Side-chain replacements in a minibinder against a bacterial HEPN domain-containing protein

The binder covers a mostly helical surface of its target, a bacterial HEPN domain-containing protein. Tyrosine, isoleucine, proline, alanine and threonine side chains offer places to pack, with charged residues around them. The binder has 63 residues and meets this surface mainly through its first and fourth helices.

Target sequence: MQKIAPSERSLQRAKVMWEQSNDDLRTARDLQTCNPELSCLHSVQAAINALSSLLEAQGFFQLPTYSAVELLDLFVKQNGNELESTRSACYILDSSLERDVFGNTQQKNIRFTPPYAKTCQEATRQIHEAVRRYLKTNRDLFFNP

Starting binder sequence: MSAERRAKLREKYAGTPEQREAVIARIIALLPDYDPDDDAAFYENLKGYDLLELNFLESVHNN

All structures and outcomes here come from computational prediction, and none is measured in an experiment. Each variant is built on the best design so far, called the current lead, and is compared with it.

Tyr49Met, in the binder loop before helix 4, is computed to be strongly favorable. Methionine rests against target Tyr116, as the tyrosine does. Elsewhere, binder Ala41 now meets target Arg111, binder Phe42 meets target Thr113, and binder His61 gains a hydrogen bond to the backbone of target Pro115. The slimmer, more flexible side chain may let the binder settle closer. Met49 is carried forward.

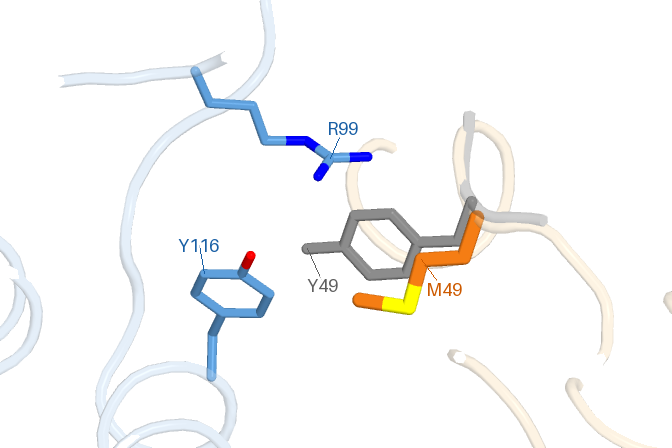
Tyr49Met beside target Arg99 and Tyr116, with the old side chain in gray, the new one in orange and target residues in blue. The close-ups each come from a single predicted structure, whose polar contacts are dashed; some don't hold up in repeat predictions, and the text doesn't count them.

Met1His, at the binder's N-terminus, is predicted to destabilize the complex greatly. In the current lead, Met1 lies against target Val69 and Asp94, and its backbone hydrogen bonds to target Glu70. The variant cannot be placed reliably, so its contacts are unknown. A rigid, polar ring may fit poorly where the flexible methionine lies.

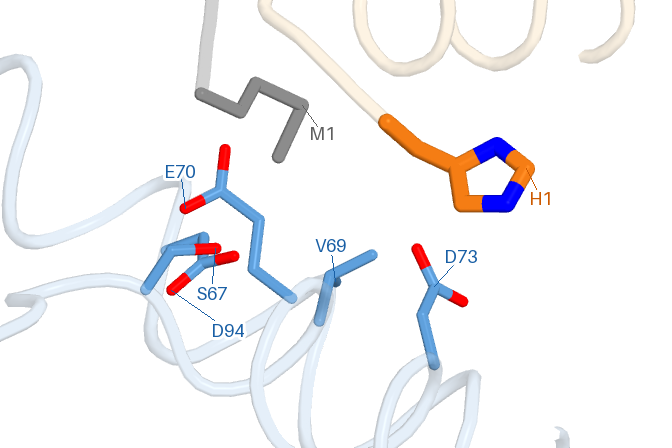
Met1His laid onto the current lead's pose, near target Val69, Glu70 and Asp94.

For His61Leu, near the end of binder helix 4, the predicted effect is strongly negative. Histidine touches target Pro115 and Lys118 while hydrogen bonding to the Pro115 backbone. A leucine side chain can pack but cannot form that bond, which may be why no dependable binding arrangement emerges.

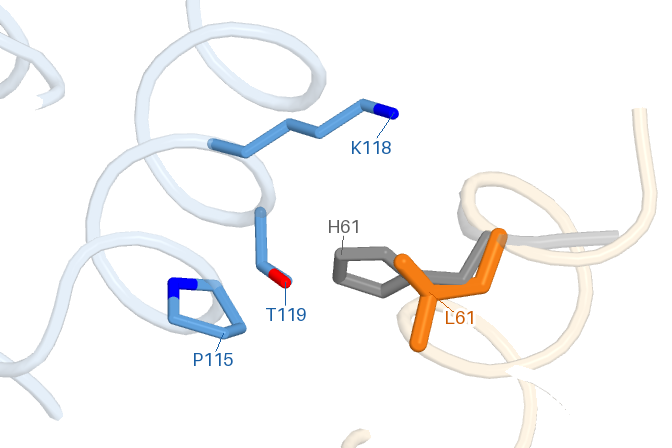
His61Leu superimposed on the current lead's pose, with target Pro115, Lys118 and Thr119.

Pairing Arg10Lys with His61Leu is computed to be highly unfavorable. Arg10, in binder helix 1, hydrogen bonds to target Tyr91 and Ser95 and forms a salt bridge with target Glu98. Lysine keeps the charge but has fewer hydrogen-bond donors. The variant's placement is uncertain, and since His61Leu alone is already very costly, the lysine's share cannot be judged.

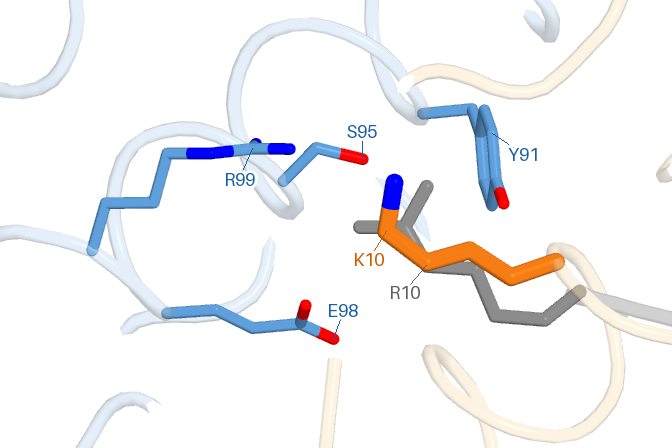
Arg10Lys laid onto the current lead's pose, among target Tyr91, Ser95, Glu98 and Arg99.

Met1Val together with Glu53Asp is expected to reduce affinity sharply. Glu53, in binder helix 4, lies against target Ile92, hydrogen bonds to Ser95 and pairs its charge with Arg99. Both replacements shorten a side chain, so aspartate may fall short of these partners and valine of target Val69. The variant has no trustworthy pose, and the two effects cannot be separated.

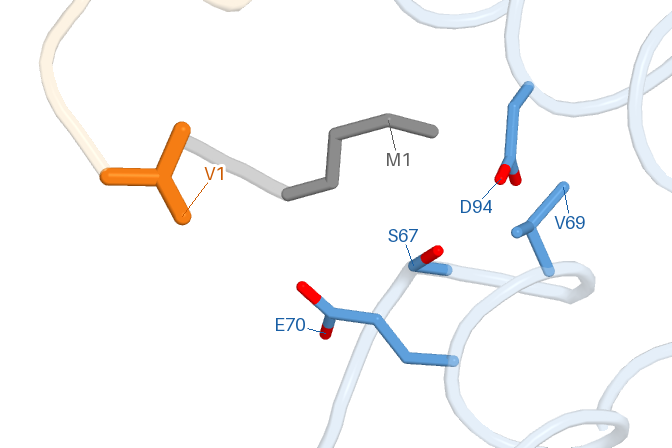
Met1Val overlaid on the current lead's pose, near target Ser67, Val69, Glu70 and Asp94.

The combination of Asp50Leu and Val60Tyr is predicted to destabilize the complex severely. Binder Asp50, in the loop before helix 4, touches and hydrogen bonds to target Tyr91, while Val60 in that helix sits among target Lys118, Thr119 and Glu122. Leucine gives up the polar group, and tyrosine may crowd the valine's site. Either could explain why the binder's position becomes uncertain.

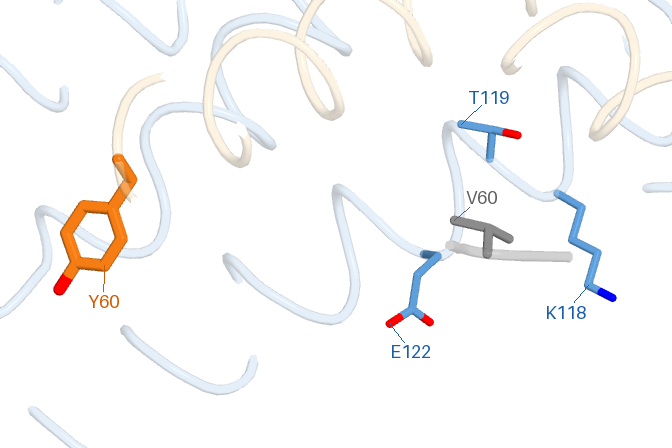
Val60Tyr laid onto the current lead's pose, with target Lys118, Thr119 and Glu122.

Glu53Ser has a large negative predicted effect. Serine only grazes target Tyr91 and Ile92, and the glutamate's bonds to target Ser95 and Arg99 disappear. Binder Arg10 also loses its hydrogen bond to target Tyr91, although binder Phe56 gains contact with target Glu122. Position 53 appears to need glutamate's reach, its charge, or both.

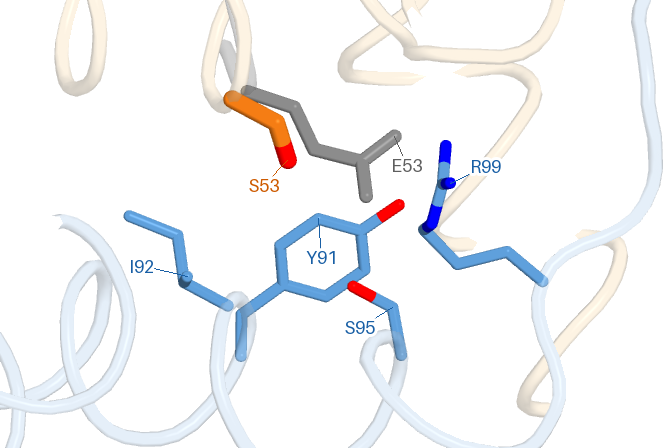
Glu53Ser with target Tyr91, Ile92, Ser95 and Arg99.

Leu57Ile, in binder helix 4, is computed to be very unfavorable. Both isomers rest on target Thr119, but isoleucine branches closer to the backbone, which may shift how the helix sits. Binder Arg10 loses its hydrogen bond to target Tyr91 and binder Leu52 leaves target Ile92, while binder Phe42 and Glu53 gain packing. These mixed changes do not clearly explain so large an effect.

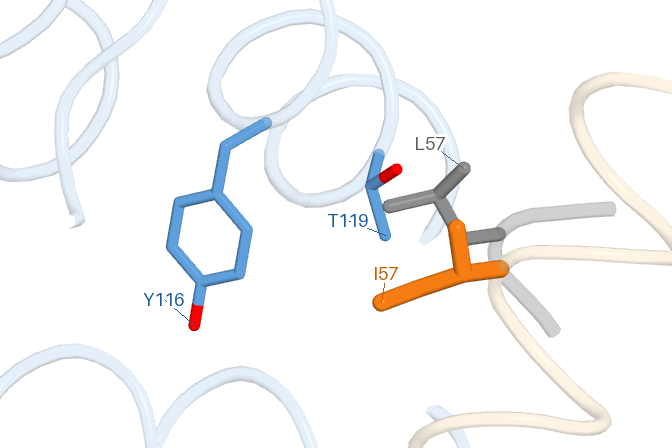
Leu57Ile beside target Tyr116 and Thr119.

A variant carrying Arg5Asn and Leu57Glu is expected to reduce affinity substantially. In binder helix 1, Arg5 forms a salt bridge with target Asp73, whereas the shorter, neutral asparagine finds no lasting partner. Glu57 keeps contact with target Thr119 and adds a hydrogen bond to it. The lost ion pair, the cost of partly burying a carboxylate, or both may outweigh that bond.

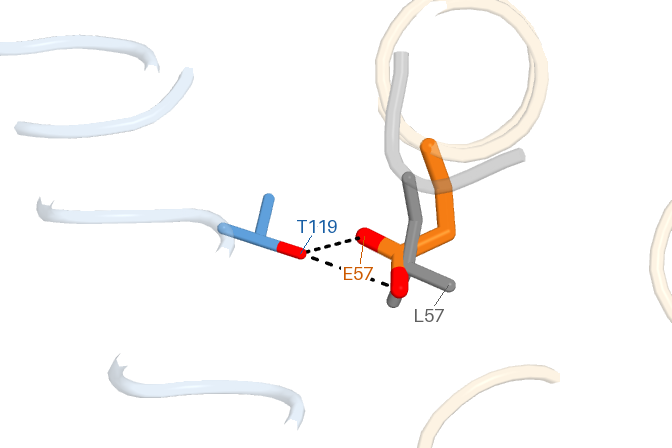
Leu57Glu next to target Thr119.

With Val60Lys, the predicted effect is strongly negative. The compact valine fits against target Lys118, Thr119 and Glu122. Lysine could in principle pair with Glu122, but it also brings a long, positive side chain near Lys118, and the variant settles into no reliable pose. Taken with the earlier tyrosine variant, this suggests a site suited to a small nonpolar residue.

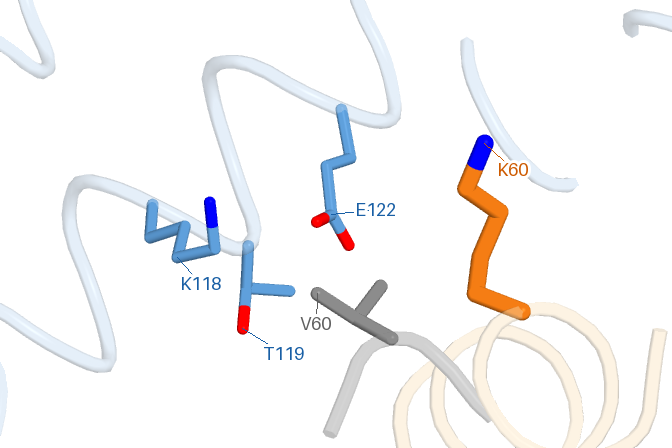
Val60Lys with target Lys118, Thr119 and Glu122.

Phe56Tyr combined with His61Leu is predicted to destabilize the complex greatly. Phe56, in binder helix 4, nestles among target Ser88, Ala89, Ile92, Thr119, Ala123 and Gln126. An added hydroxyl might be hard to accommodate there. However, the variant cannot be positioned with confidence, and His61Leu could account for the result by itself.

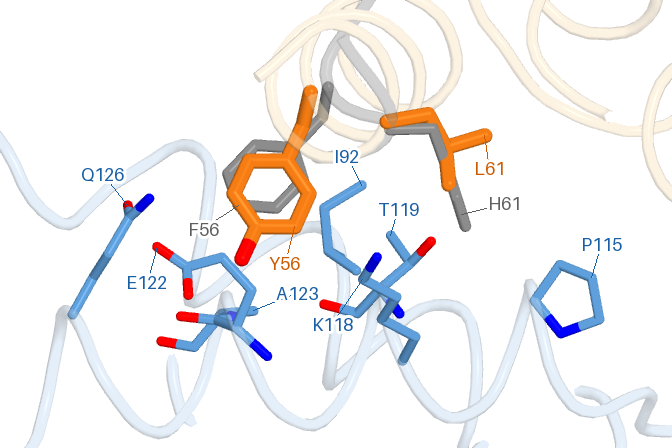
Phe56Tyr and His61Leu laid onto the current lead's pose, with target residues including Ile92, Pro115, Thr119 and Ala123.

Asn63Gln, at the binder's C-terminus, is expected to enhance affinity. Asparagine makes no persistent contact, while glutamine, longer by one methylene, just brushes target Glu122. The added reach may help, though such a light touch is a thin explanation, and binder Leu52 loses contact with target Ile92. The current lead now carries Met49 and Gln63.

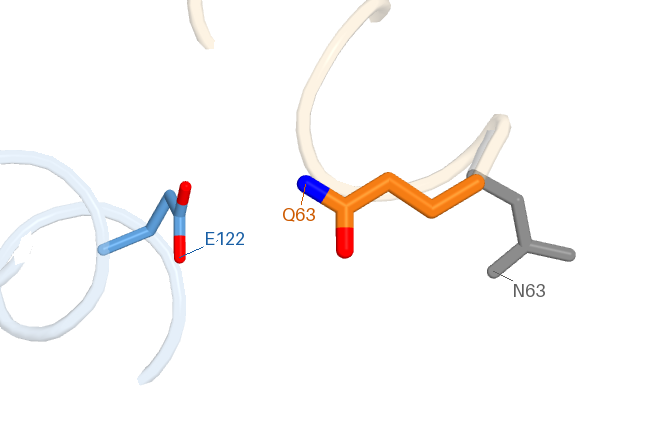
Asn63Gln near target Glu122.

Leu57Ile, made on this new lead, is computed to be strongly unfavorable. Contact with target Thr119 persists. Target Tyr91 loses its hydrogen bond from binder Arg10 and its packing with binder Tyr13, and gains contact with binder Met1. A small change of shape in helix 4 thus seems to be felt in helix 1.

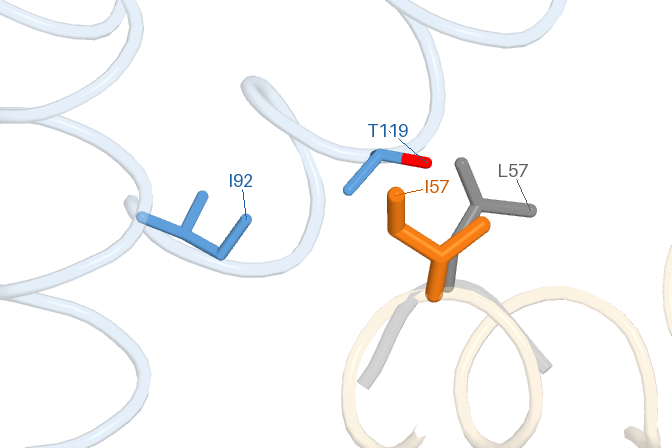
Leu57Ile with target Ile92 and Thr119.

For Arg10Lys with Gly48Lys, the predicted effect is negative. Lys10 only skims target Tyr91, without the arginine's hydrogen bond to it or salt bridge to target Glu98. Lys48, in binder helix 3, reaches target Lys108 from a position where glycine has no regular partner. Lost polar bonds or the meeting of like charges could each be responsible.

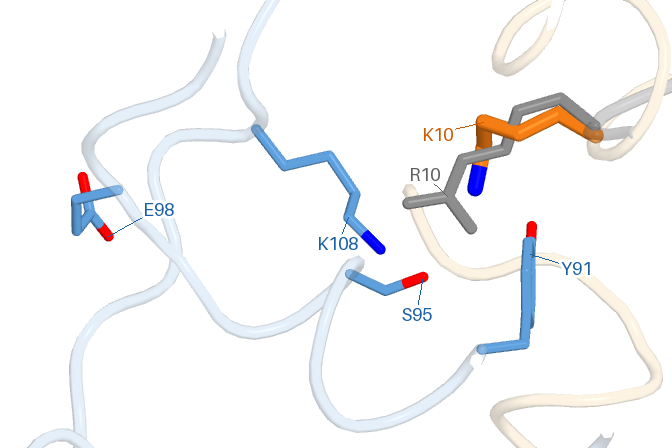
Arg10Lys with target Tyr91, Ser95, Glu98 and Lys108.

Tyr13Ile, in binder helix 1, is expected to reduce affinity by a wide margin. The tyrosine lies against target Tyr91, and a shorter, branched isoleucine probably cannot reproduce that aromatic contact. No well-defined complex is obtained in which to check this.

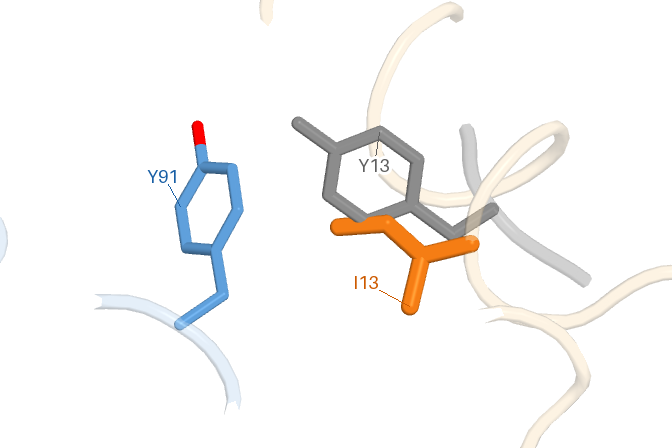
Tyr13Ile superimposed on the current lead's pose, beside target Tyr91.

Asp39Val together with Leu57Ile is predicted to stabilize the complex. Position 39, in binder helix 3, has no sustained target contact before or after, while Ile57 now touches target Ile92 as well as Thr119. Binder Met1 gains a backbone hydrogen bond to target Ser67 and contact with target Tyr91, and binder Leu31 meets target Pro115. Binder Arg10 and Tyr13 lose their links to Tyr91, as they do with Leu57Ile alone, so those losses cannot by themselves explain that earlier result. Since the two variants differ only by Asp39Val, the valine appears to help when Ile57 is present, perhaps by altering the binder's own packing or charge. Both replacements are kept.

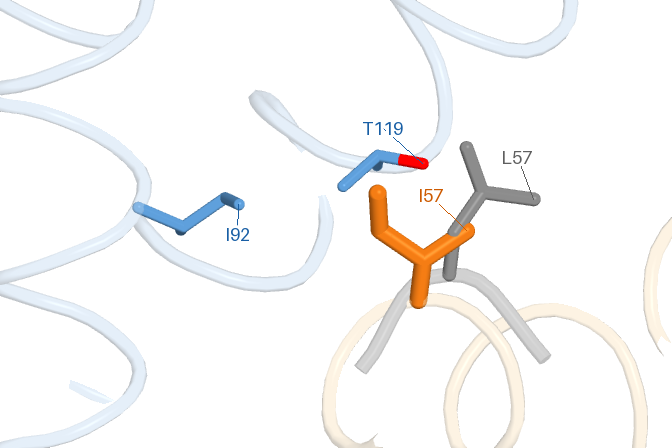
Leu57Ile in the variant that also carries Asp39Val, with target Ile92 and Thr119.

The best design overall carries Asp39Val, Tyr49Met, Leu57Ile and Asn63Gln. It is computed to be far more favorable than the start, and its interface is predicted with confidence.

Its sequence is: MSAERRAKLREKYAGTPEQREAVIARIIALLPDYDPDDVAAFYENLKGMDLLELNFIESVHNQ

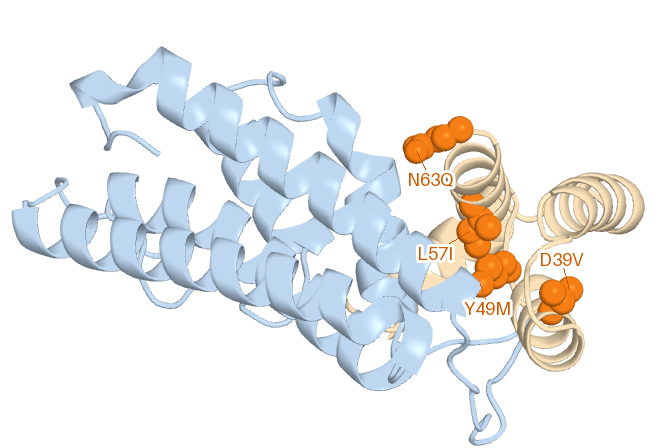
The whole final complex, with the target in pale blue, the binder in pale orange and the side chains that differ from the start as orange spheres.

Against this target, the predictions favor a binder whose helix 4 combines close nonpolar packing with well-placed polar groups. Phe56 fills the site around target Ala89, Ile92 and Ala123, and a compact Val60 lies between target Lys118 and Glu122. Position 53 is best served by glutamate, which reaches target Ser95, and position 61 by histidine, which bonds to the backbone of target Pro115. On either side of the helix, the preferences are a flexible Met49 against target Tyr116 and Gln63, which hydrogen bonds to target Glu122 in the best design.

The predictions also favor keeping binder Met1 against target Val69 and tyrosine at binder position 13, even though its contact with target Tyr91 does not persist. Binder Arg5 pairs with target Asp73 and binder Asp50 with target Tyr91, but the case for keeping these, like that for Arg10 and Phe56, rests on paired replacements. The changes to avoid are a shorter side chain at 53, a long or bulky one at 60, leucine at 61, histidine at 1 and isoleucine at 13. Isoleucine at 57 is favored only in the company of Val39.